Tuning a nanobody against a bacterial tetratricopeptide repeat protein

The target was the Tetratrico peptide repeat group 5 domain-containing protein from Bacillales, possibly just one domain of it: MQKKFVDLAMKGLNMLDNHEQSYLLYQKGLLEFEKNEFQNALNCFIKSNQLSEHSRTYARIYECLLKLGKELEAKPYIKTAYTQNPKQDKVAIQYAESLILEGKSELAIDIIEKILRRNKTYNPARKLLEQIRYEIT

The starting nanobody, numbered sequentially along its chain, was: EVQLVESGGGLVQAGGSLRLFCAASGFTVSSYRIAWLRQAPGKRREWVALITPRGELIYADSVKDRFTISRDNAKNTVSLQMNSLKPEDTAIYFCARAEGVLVDLWGQGTQVTVSS

Predicted starting complex, target first:
């Protein structure tokens, strides 16, 4: 009985340690990103995500890989970020952008229109929709 | 004066090939994302191919393995080799400079018509 309680408490402490370490690595990753140290930022975000997985951290990994010129490698990270949190407007627009490059504009338009229903004045979504919907008649 | 000028469009039979050229002036193509987009009448403008400053090549699924984008830094040009052309490839093809996926400089376009 006492061992079972101690085991559960140790499990809780380990999770709390991982979450706290994950948060600190995420913050360090943000600082490195602001300094344009994109490889260092990427390393921090990968380690952060290994300790505690978050949609926002997948999105940061995507951004770092884009800055490093690794756009094909970046693609699955933004898809995962969107799948985990499809109502976060920045993540949703980033995934829509990757779909546009694949030639999947109809899927991208659906996402962009959902963003604009939630936030009519979200400028990145408005600009992108205007470009996608231009037609020669 | 900053501009993009496309050439090489024309009429071709299905299964044929064309090579499009995009000449840039006023900036260095190797410093930017340069893309080909296309638009058929009544349809949206679609991404076809992209070359990044680092030389990464990105293609739409519908043209993968048939089209090849390339860059000639000495001539400051980007080209699109189009093989195994299909009637559904019929469109006006635009050379474009982009930041992310937002185009900030368009060429005037060149017509490609693929007959059956």
């Amino acid at each position: 009985m006492q061992k079972k309680f101690v085991d559960l408490a140790m499990k809780g402490l380990n999770m709390l340690d991982n979450h706290e370490q994950s948060y600190l690595l995420y913050q360090k990753g943000l600082l490195e990103f602001e300094k344009n140290e994109f490889q260092n930022a990427l390393n921090c975000f990968i380690k952060s995500n290994q300790l505690s997985e978050h949609s926002r951290t997948y999105a940061r990994i995507y951004e770092c890989l884009l800055k490093l010129g690794k756009e094909l490698e970046a693609k699955p990270y933004i898809k995962t970020a969107y799948t985990q949190n499809p109502k976060q407007d920045k993540v949703a627009i980033q995934y829509a952008e990757s779909l546009i490059l694949e030639g999947k504009s109809e899927l991208a338009i659906d996402i962009i229109e959902k963003i604009l229903r939630r936030n009519k004045t979200y400028n990145p979504a408005r600009k992108l929709l205007e470009q996608i919907r231009y037609e020669i008649t | 004066e900053v501009q993009l000028v496309e050439s090489g469009g024309g009429l071709v039979q299905a299964g044929g090939s064309l090579r499009l050229f995009c000449a840039a002036s006023g900036f260095t193509v190797s410093s930017y994302r340069i893309a080909w987009l296309r638009q058929a009448p009544g349809k949206r403008r679609e991404w076809v191919a992209l070359i990044t400053p680092r030389g990464e090549l990105i293609y739409a699924d519908s043209v993968k393995d048939r089209f090849t984008i390339s860059r000639d830094n000495a001539k400051n040009t980007v080209s699109l080799q189009m093989n195994s052309l299909k009637p559904e490839d019929t469109a006006i093809y635009f050379c474009a400079r982009a930041e992310g996926v937002l185009v900030d400089l368009w060429g005037q376009g060149t017509q490609v018509t693929v007959s059956s």

Every structure here was modeled, and every statement about binding is a prediction from those models, not a measurement.

The first trial made three replacements in the nanobody, L50->T + L57->D + L102->T. L50 and L57 in CDR2 had grazed target L101 and L72 respectively, while L102 in CDR3 lay against target K127 and L128. The combination was expected to reduce affinity sharply, and no reliable pose emerged. Losing so much hydrophobic surface may have been responsible, but we cannot single out one replacement.

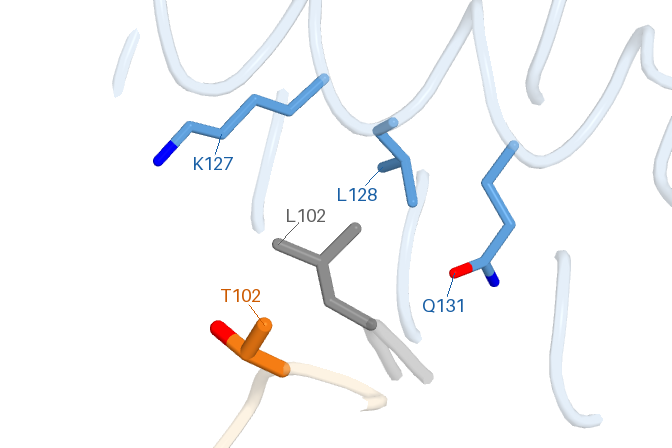
L102->T, overlaid on the earlier pose near target K127, L128 and Q131, with the old side chain gray, the new one orange and target residues blue. The close-ups each come from a single predicted structure, whose polar contacts are dashed; some don't hold up in repeat predictions, and the text doesn't count them.

Still on the starting design as our template, trial 2 tried V101->F in CDR3. The valine rested on target E97 and L101, and its backbone hydrogen-bonded to target Q131. Predicted affinity fell steeply, with no dependable placement of the nanobody. The ring was probably too bulky for this spot.

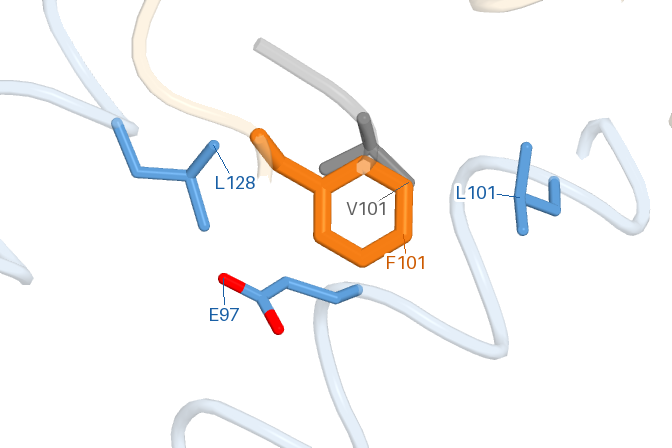
V101->F beside target E97, L101 and L128.

Trial 3 was I58->N, at a CDR2 residue touching target E71 and L72. This was expected to reduce affinity greatly, and the pose became uncertain. In this template, a polar amide presumably could not stand in for isoleucine's nonpolar contact.

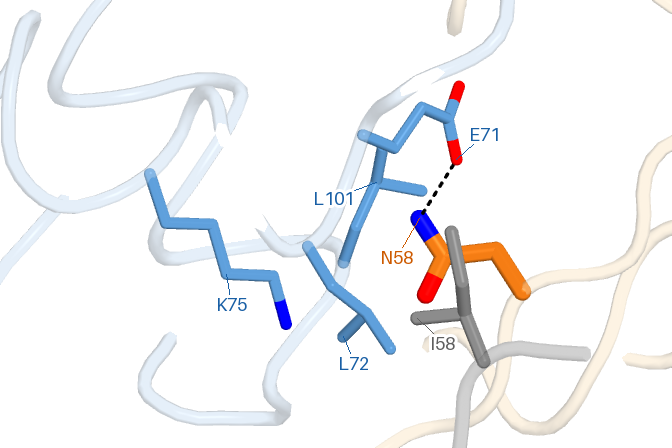
I58->N near target E71, L72, K75 and L101.

Trial 4 made R54->K in CDR2, where arginine hydrogen-bonded to the backbone of target L68 and leaned on G69. The replacement was expected to enhance affinity, and it became the template. Lysine bonded instead to the backbone of target K67 and lay against L68. Its slimmer tip may have suited this helix end, where exposed carbonyls welcome a positive charge.

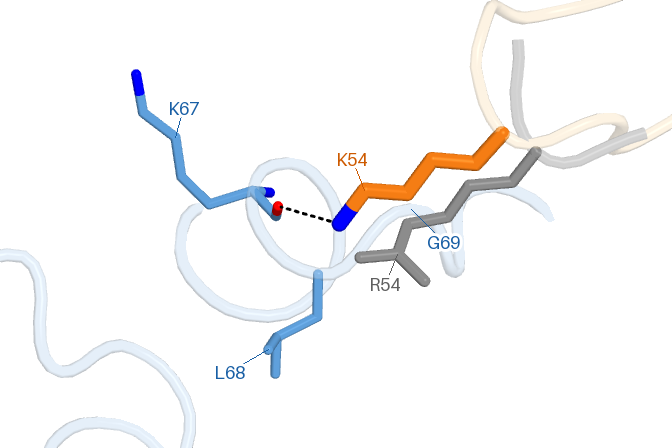
R54->K with target K67, L68 and G69.

Trial 5 was V103->P in CDR3. Valine touched target Q131 and hydrogen-bonded to it through the backbone. A large drop in affinity was predicted, and the model found no convincing complex. Proline lacks an amide hydrogen and constrains the chain, either of which could have disturbed that bond.

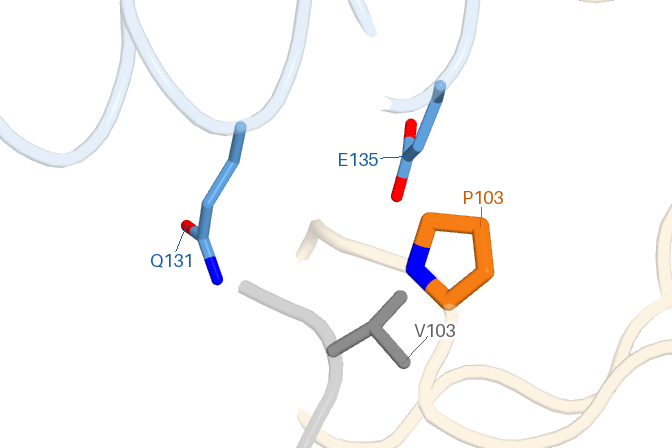
V103->P near target Q131 and E135.

Trial 6 returned to I58->N, now alongside K54, with isoleucine still against target E71 and L72. Again it was expected to reduce affinity severely, leaving no trustworthy pose. The lysine evidently did not compensate.

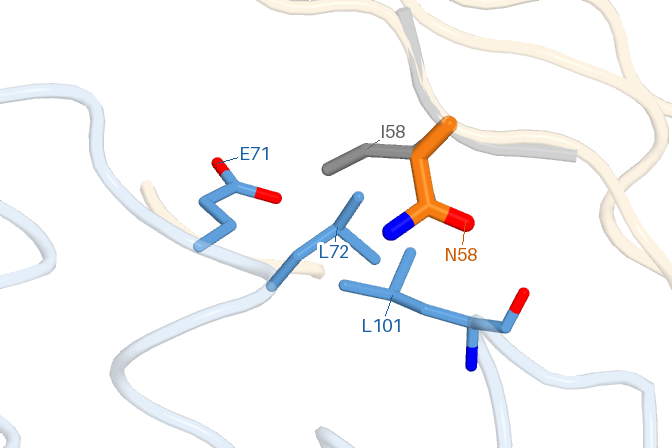
I58->N beside target E71, L72 and L101.

In trial 7, R33->P replaced the CDR1 arginine that formed a salt bridge with target E71. Modeled affinity dropped a long way, and the pose was unresolved. Losing the charge pair is a likely cause, though proline may also have distorted the backbone.

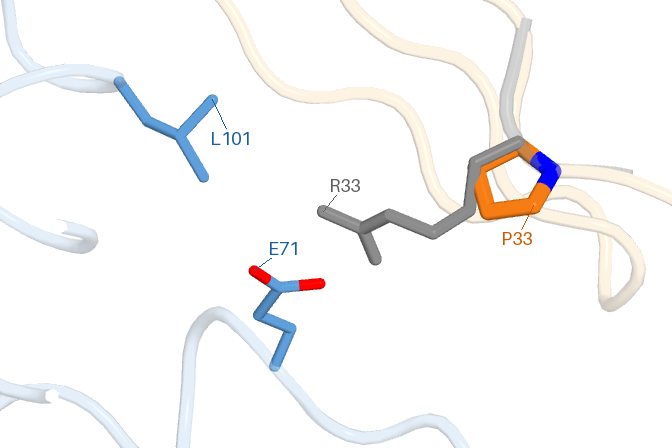
R33->P, overlaid on the earlier pose near target E71 and L101.

Trial 8 tried T52->I, at a CDR2 threonine that only brushed target E71. This was expected to enhance affinity and was carried forward. Isoleucine settled against target G69 and E71, and binder E56 no longer held its negative charge close to E71. The larger nonpolar side chain probably filled space that threonine left open beside the glycine.

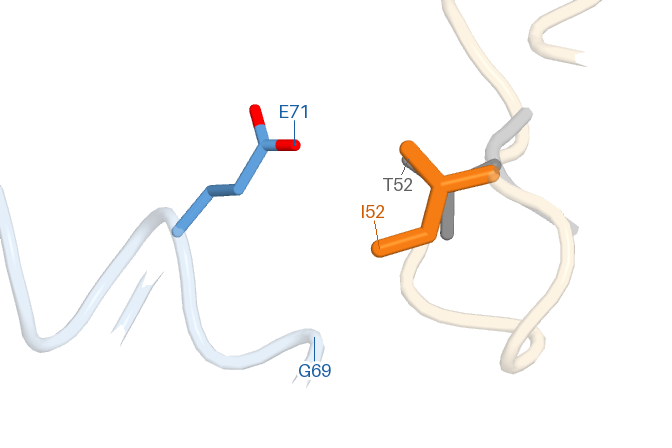
T52->I with target G69 and E71.

Trial 9 was L50->Y, where the CDR2 leucine now rested on target L101. It was expected to reduce affinity, so the template stayed. Tyrosine kept that contact and hydrogen-bonded to target E71. Binder D61 gained a salt bridge to target K104 but lost its backbone bond to target E102, and binder K54 and L102 slipped off target G69 and L128. Perhaps those losses outweighed the gains.

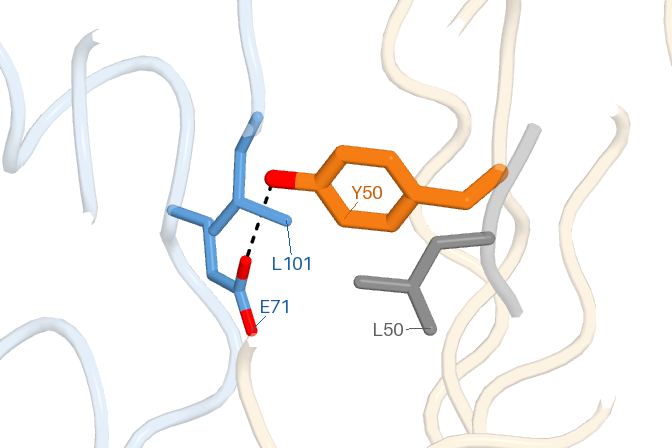
L50->Y beside target E71 and L101.

Trial 10 combined I52->T + K54->R + I58->L. I52 touched target G69 and E71, K54 touched L68 and G69, and I58 touched E71 and L72. The prediction was for much weaker binding. Arginine and leucine kept their predecessors' partners, but threonine hardly reached the target, and binder E56 again approached the like charge of target E71. Undoing both earlier gains plausibly contributed, leaving the leucine's own effect unknown.

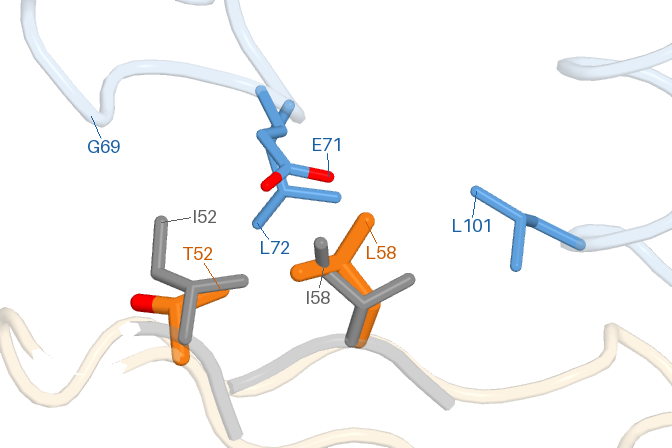
I58->L and I52->T near target G69, E71, L72 and L101.

Trial 11 brought together L50->Y + I58->N + D104->K. L50 lay on target L101, I58 on target E71 and L72, and D104 in CDR3 had no lasting contact. The set was expected to enhance affinity, and all three entered the template. Tyrosine hydrogen-bonded to target E71, asparagine touched target L72, and the new lysine remained unengaged. Elsewhere, binder E46 bonded to target S105, D61 paired with the target's own K104, and V101 reached target I100.

Notice that two of these replacements had each lowered predicted affinity alone. Perhaps asparagine made room for tyrosine, or the charge reversal helped at a distance, but the contacts do not settle it.

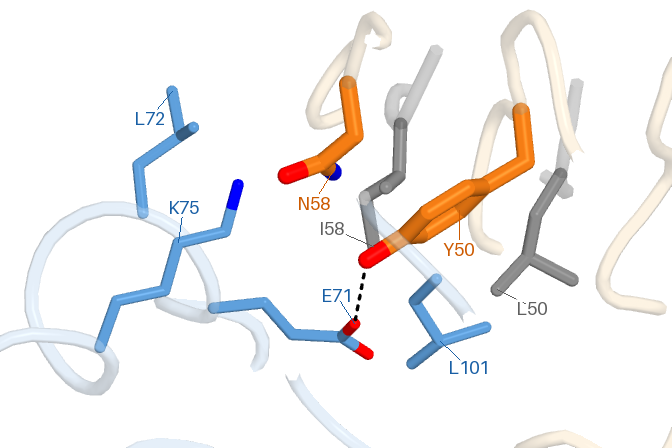
I58->N and L50->Y with target E71, L72, K75 and L101.

Trial 12 made N58->F + G100->R + V103->I. N58 touched target L72, while G100 and V103 in CDR3 just skimmed target L101 and Q131. Together they were expected to reduce affinity substantially. Phenylalanine met target E71 and L72, isoleucine stayed peripheral, and arginine bonded to target Y62 and formed a salt bridge with E71. However, binder Y50 and E56 lost packing against E71, and E56 lost its bond to target L72, suggesting that the newcomers crowded established contacts.

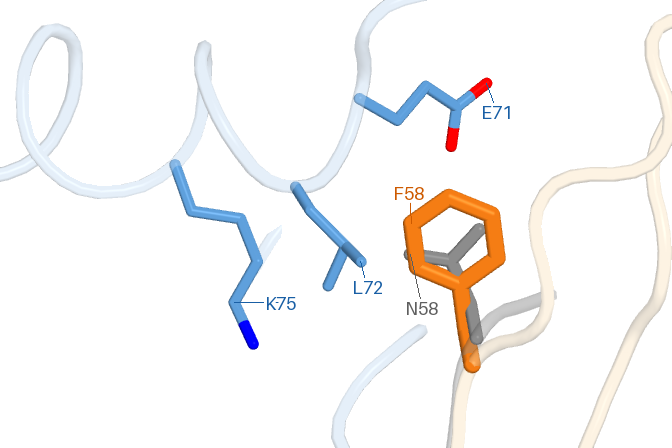
N58->F near target E71, L72 and K75.

Trial 13 was I52->V + N58->F + L102->I, at residues resting on target G69, resting on L72 and grazing Q131, respectively. Computed affinity was far below the template's. Valine lost target G69, phenylalanine spread over E71, L72 and K75, and isoleucine changed little. Binder E56 again lost packing against target E71, so a ring at 58 may have been intrusive, though it was never tested alone.

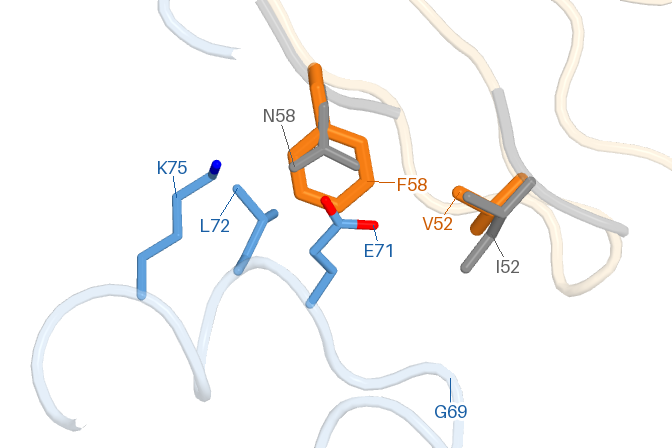
N58->F and I52->V beside target G69, E71, L72 and K75.

Trial 14 tried L57->Y, at a leucine with only a glancing contact to target L72. It was expected to reduce affinity heavily. Tyrosine found no stable partner, and neighboring E56 stopped packing against target E71. So little change hardly explains so large an effect.

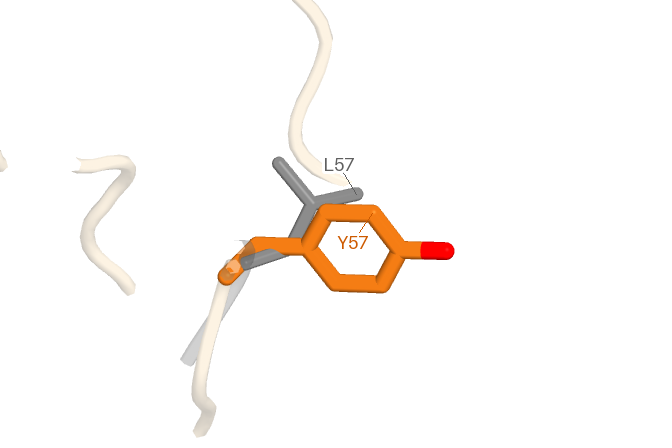
L57->Y, with no target residue close enough to draw.

Trial 15 made Y50->L, removing the tyrosine that hydrogen-bonded to target E71 and lay against E71 and L101. The reversion was expected to reduce affinity. Leucine kept only target L101, while binder E46 and V101 lost target S105 and I100. Tyrosine therefore seemed to help in this template, unlike in trial 9, so its value apparently depended on the accompanying replacements.

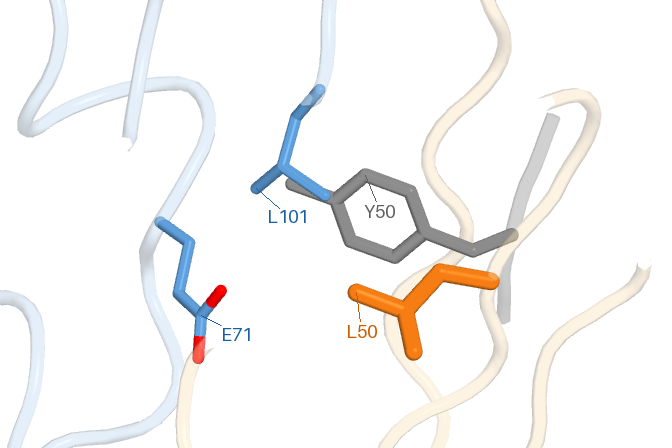
Y50->L with target E71 and L101.

Trial 16 combined I52->R + K54->Q + E56->Q, all in CDR2. I52 touched target G69 and K54 touched L68, while E56 lay along target K70, E71 and L72, hydrogen-bonding to the backbone of the latter two. A major loss of affinity was predicted, without a credible pose. Altering charge at all three positions may have dismantled the loop's grip.

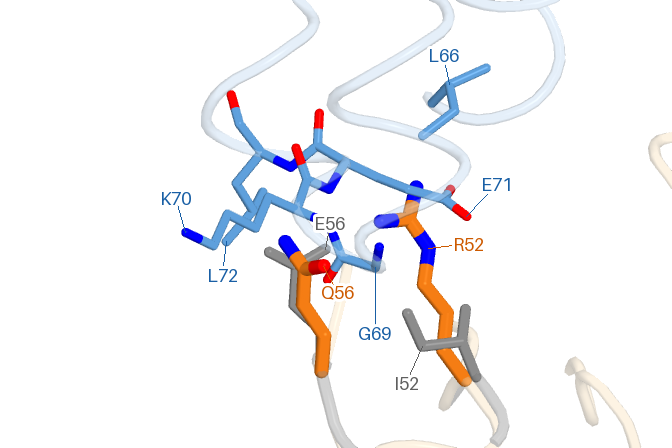
E56->Q and I52->R, overlaid on the earlier pose near target L66, G69, K70, E71 and L72.

Trial 17 changed that glutamate alone, with E56->R, at its bonds to the backbone of target E71 and L72. This was expected to reduce affinity drastically, and the nanobody could not be placed reliably. A carboxylate can accept hydrogen bonds from backbone amides at the start of a helix, a role arginine probably could not fill.

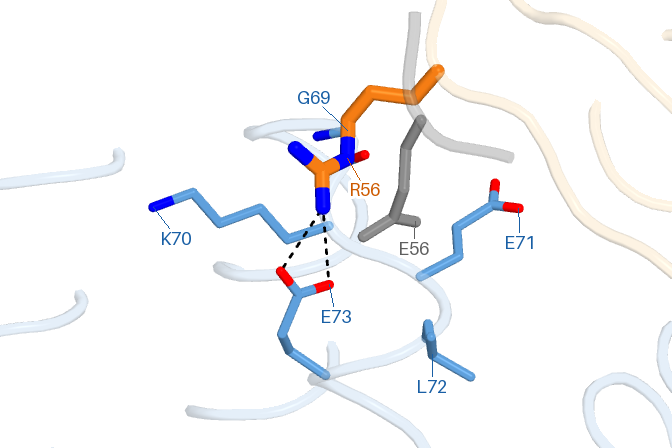
E56->R near target G69, K70, E71, L72 and E73.

Trial 18 was E56->I + N58->A + V101->R. E56 held the same backbone, N58 touched target L72, and V101 nestled among target E97, I100, L101 and L128, with its backbone bonded to Q131. Predicted affinity plunged, and no clear pose remained. Either losing the carboxylate or forcing a long, charged side chain into a largely hydrophobic site could account for this.

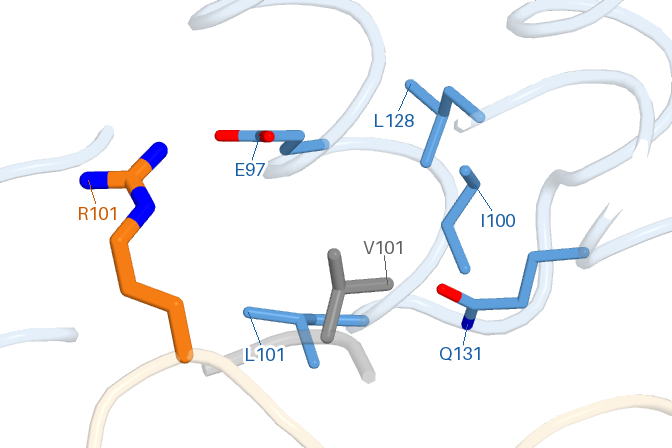
V101->R, overlaid on the earlier pose among target E97, I100, L101, L128 and Q131.

The best design was thus the template from trial 11, carrying L50->Y + T52->I + R54->K + I58->N + D104->K. Its modeled interface was confident, and it was expected to enhance affinity greatly over the start.

Its sequence was: EVQLVESGGGLVQAGGSLRLFCAASGFTVSSYRIAWLRQAPGKRREWVAYIIPKGELNYADSVKDRFTISRDNAKNTVSLQMNSLKPEDTAIYFCARAEGVLVKLWGQGTQVTVSS

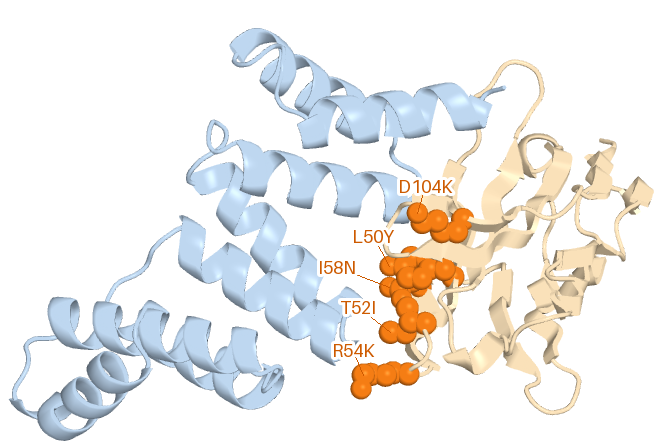
The final complex, with the target pale blue, the nanobody pale orange and side chains that differ from the start as orange spheres.

So what did this target want? Around target K67 to L72, the predictions favored glutamate at binder position 56 to hold the backbone, isoleucine at 52 against G69, lysine at 54 beside L68, and arginine at 33 to pair with E71. Tyrosine at 50, spanning target E71 and L101, and asparagine at 58 were favored only as a set with lysine at 104.

At the hydrophobic patch around target I100 and L101, the predictions favored a compact valine at binder 101, alongside framework W47. Framework R44, E46 and D61 added polar contacts with target E106, S105 and K104, though they were never varied.

The predictions argued against bulk at binder 101, proline at 33 or 103, tyrosine at 57 and charge reversal at 56, and less firmly against phenylalanine at 58. New contacts alone were no guarantee of better predicted affinity, especially when established ones gave way.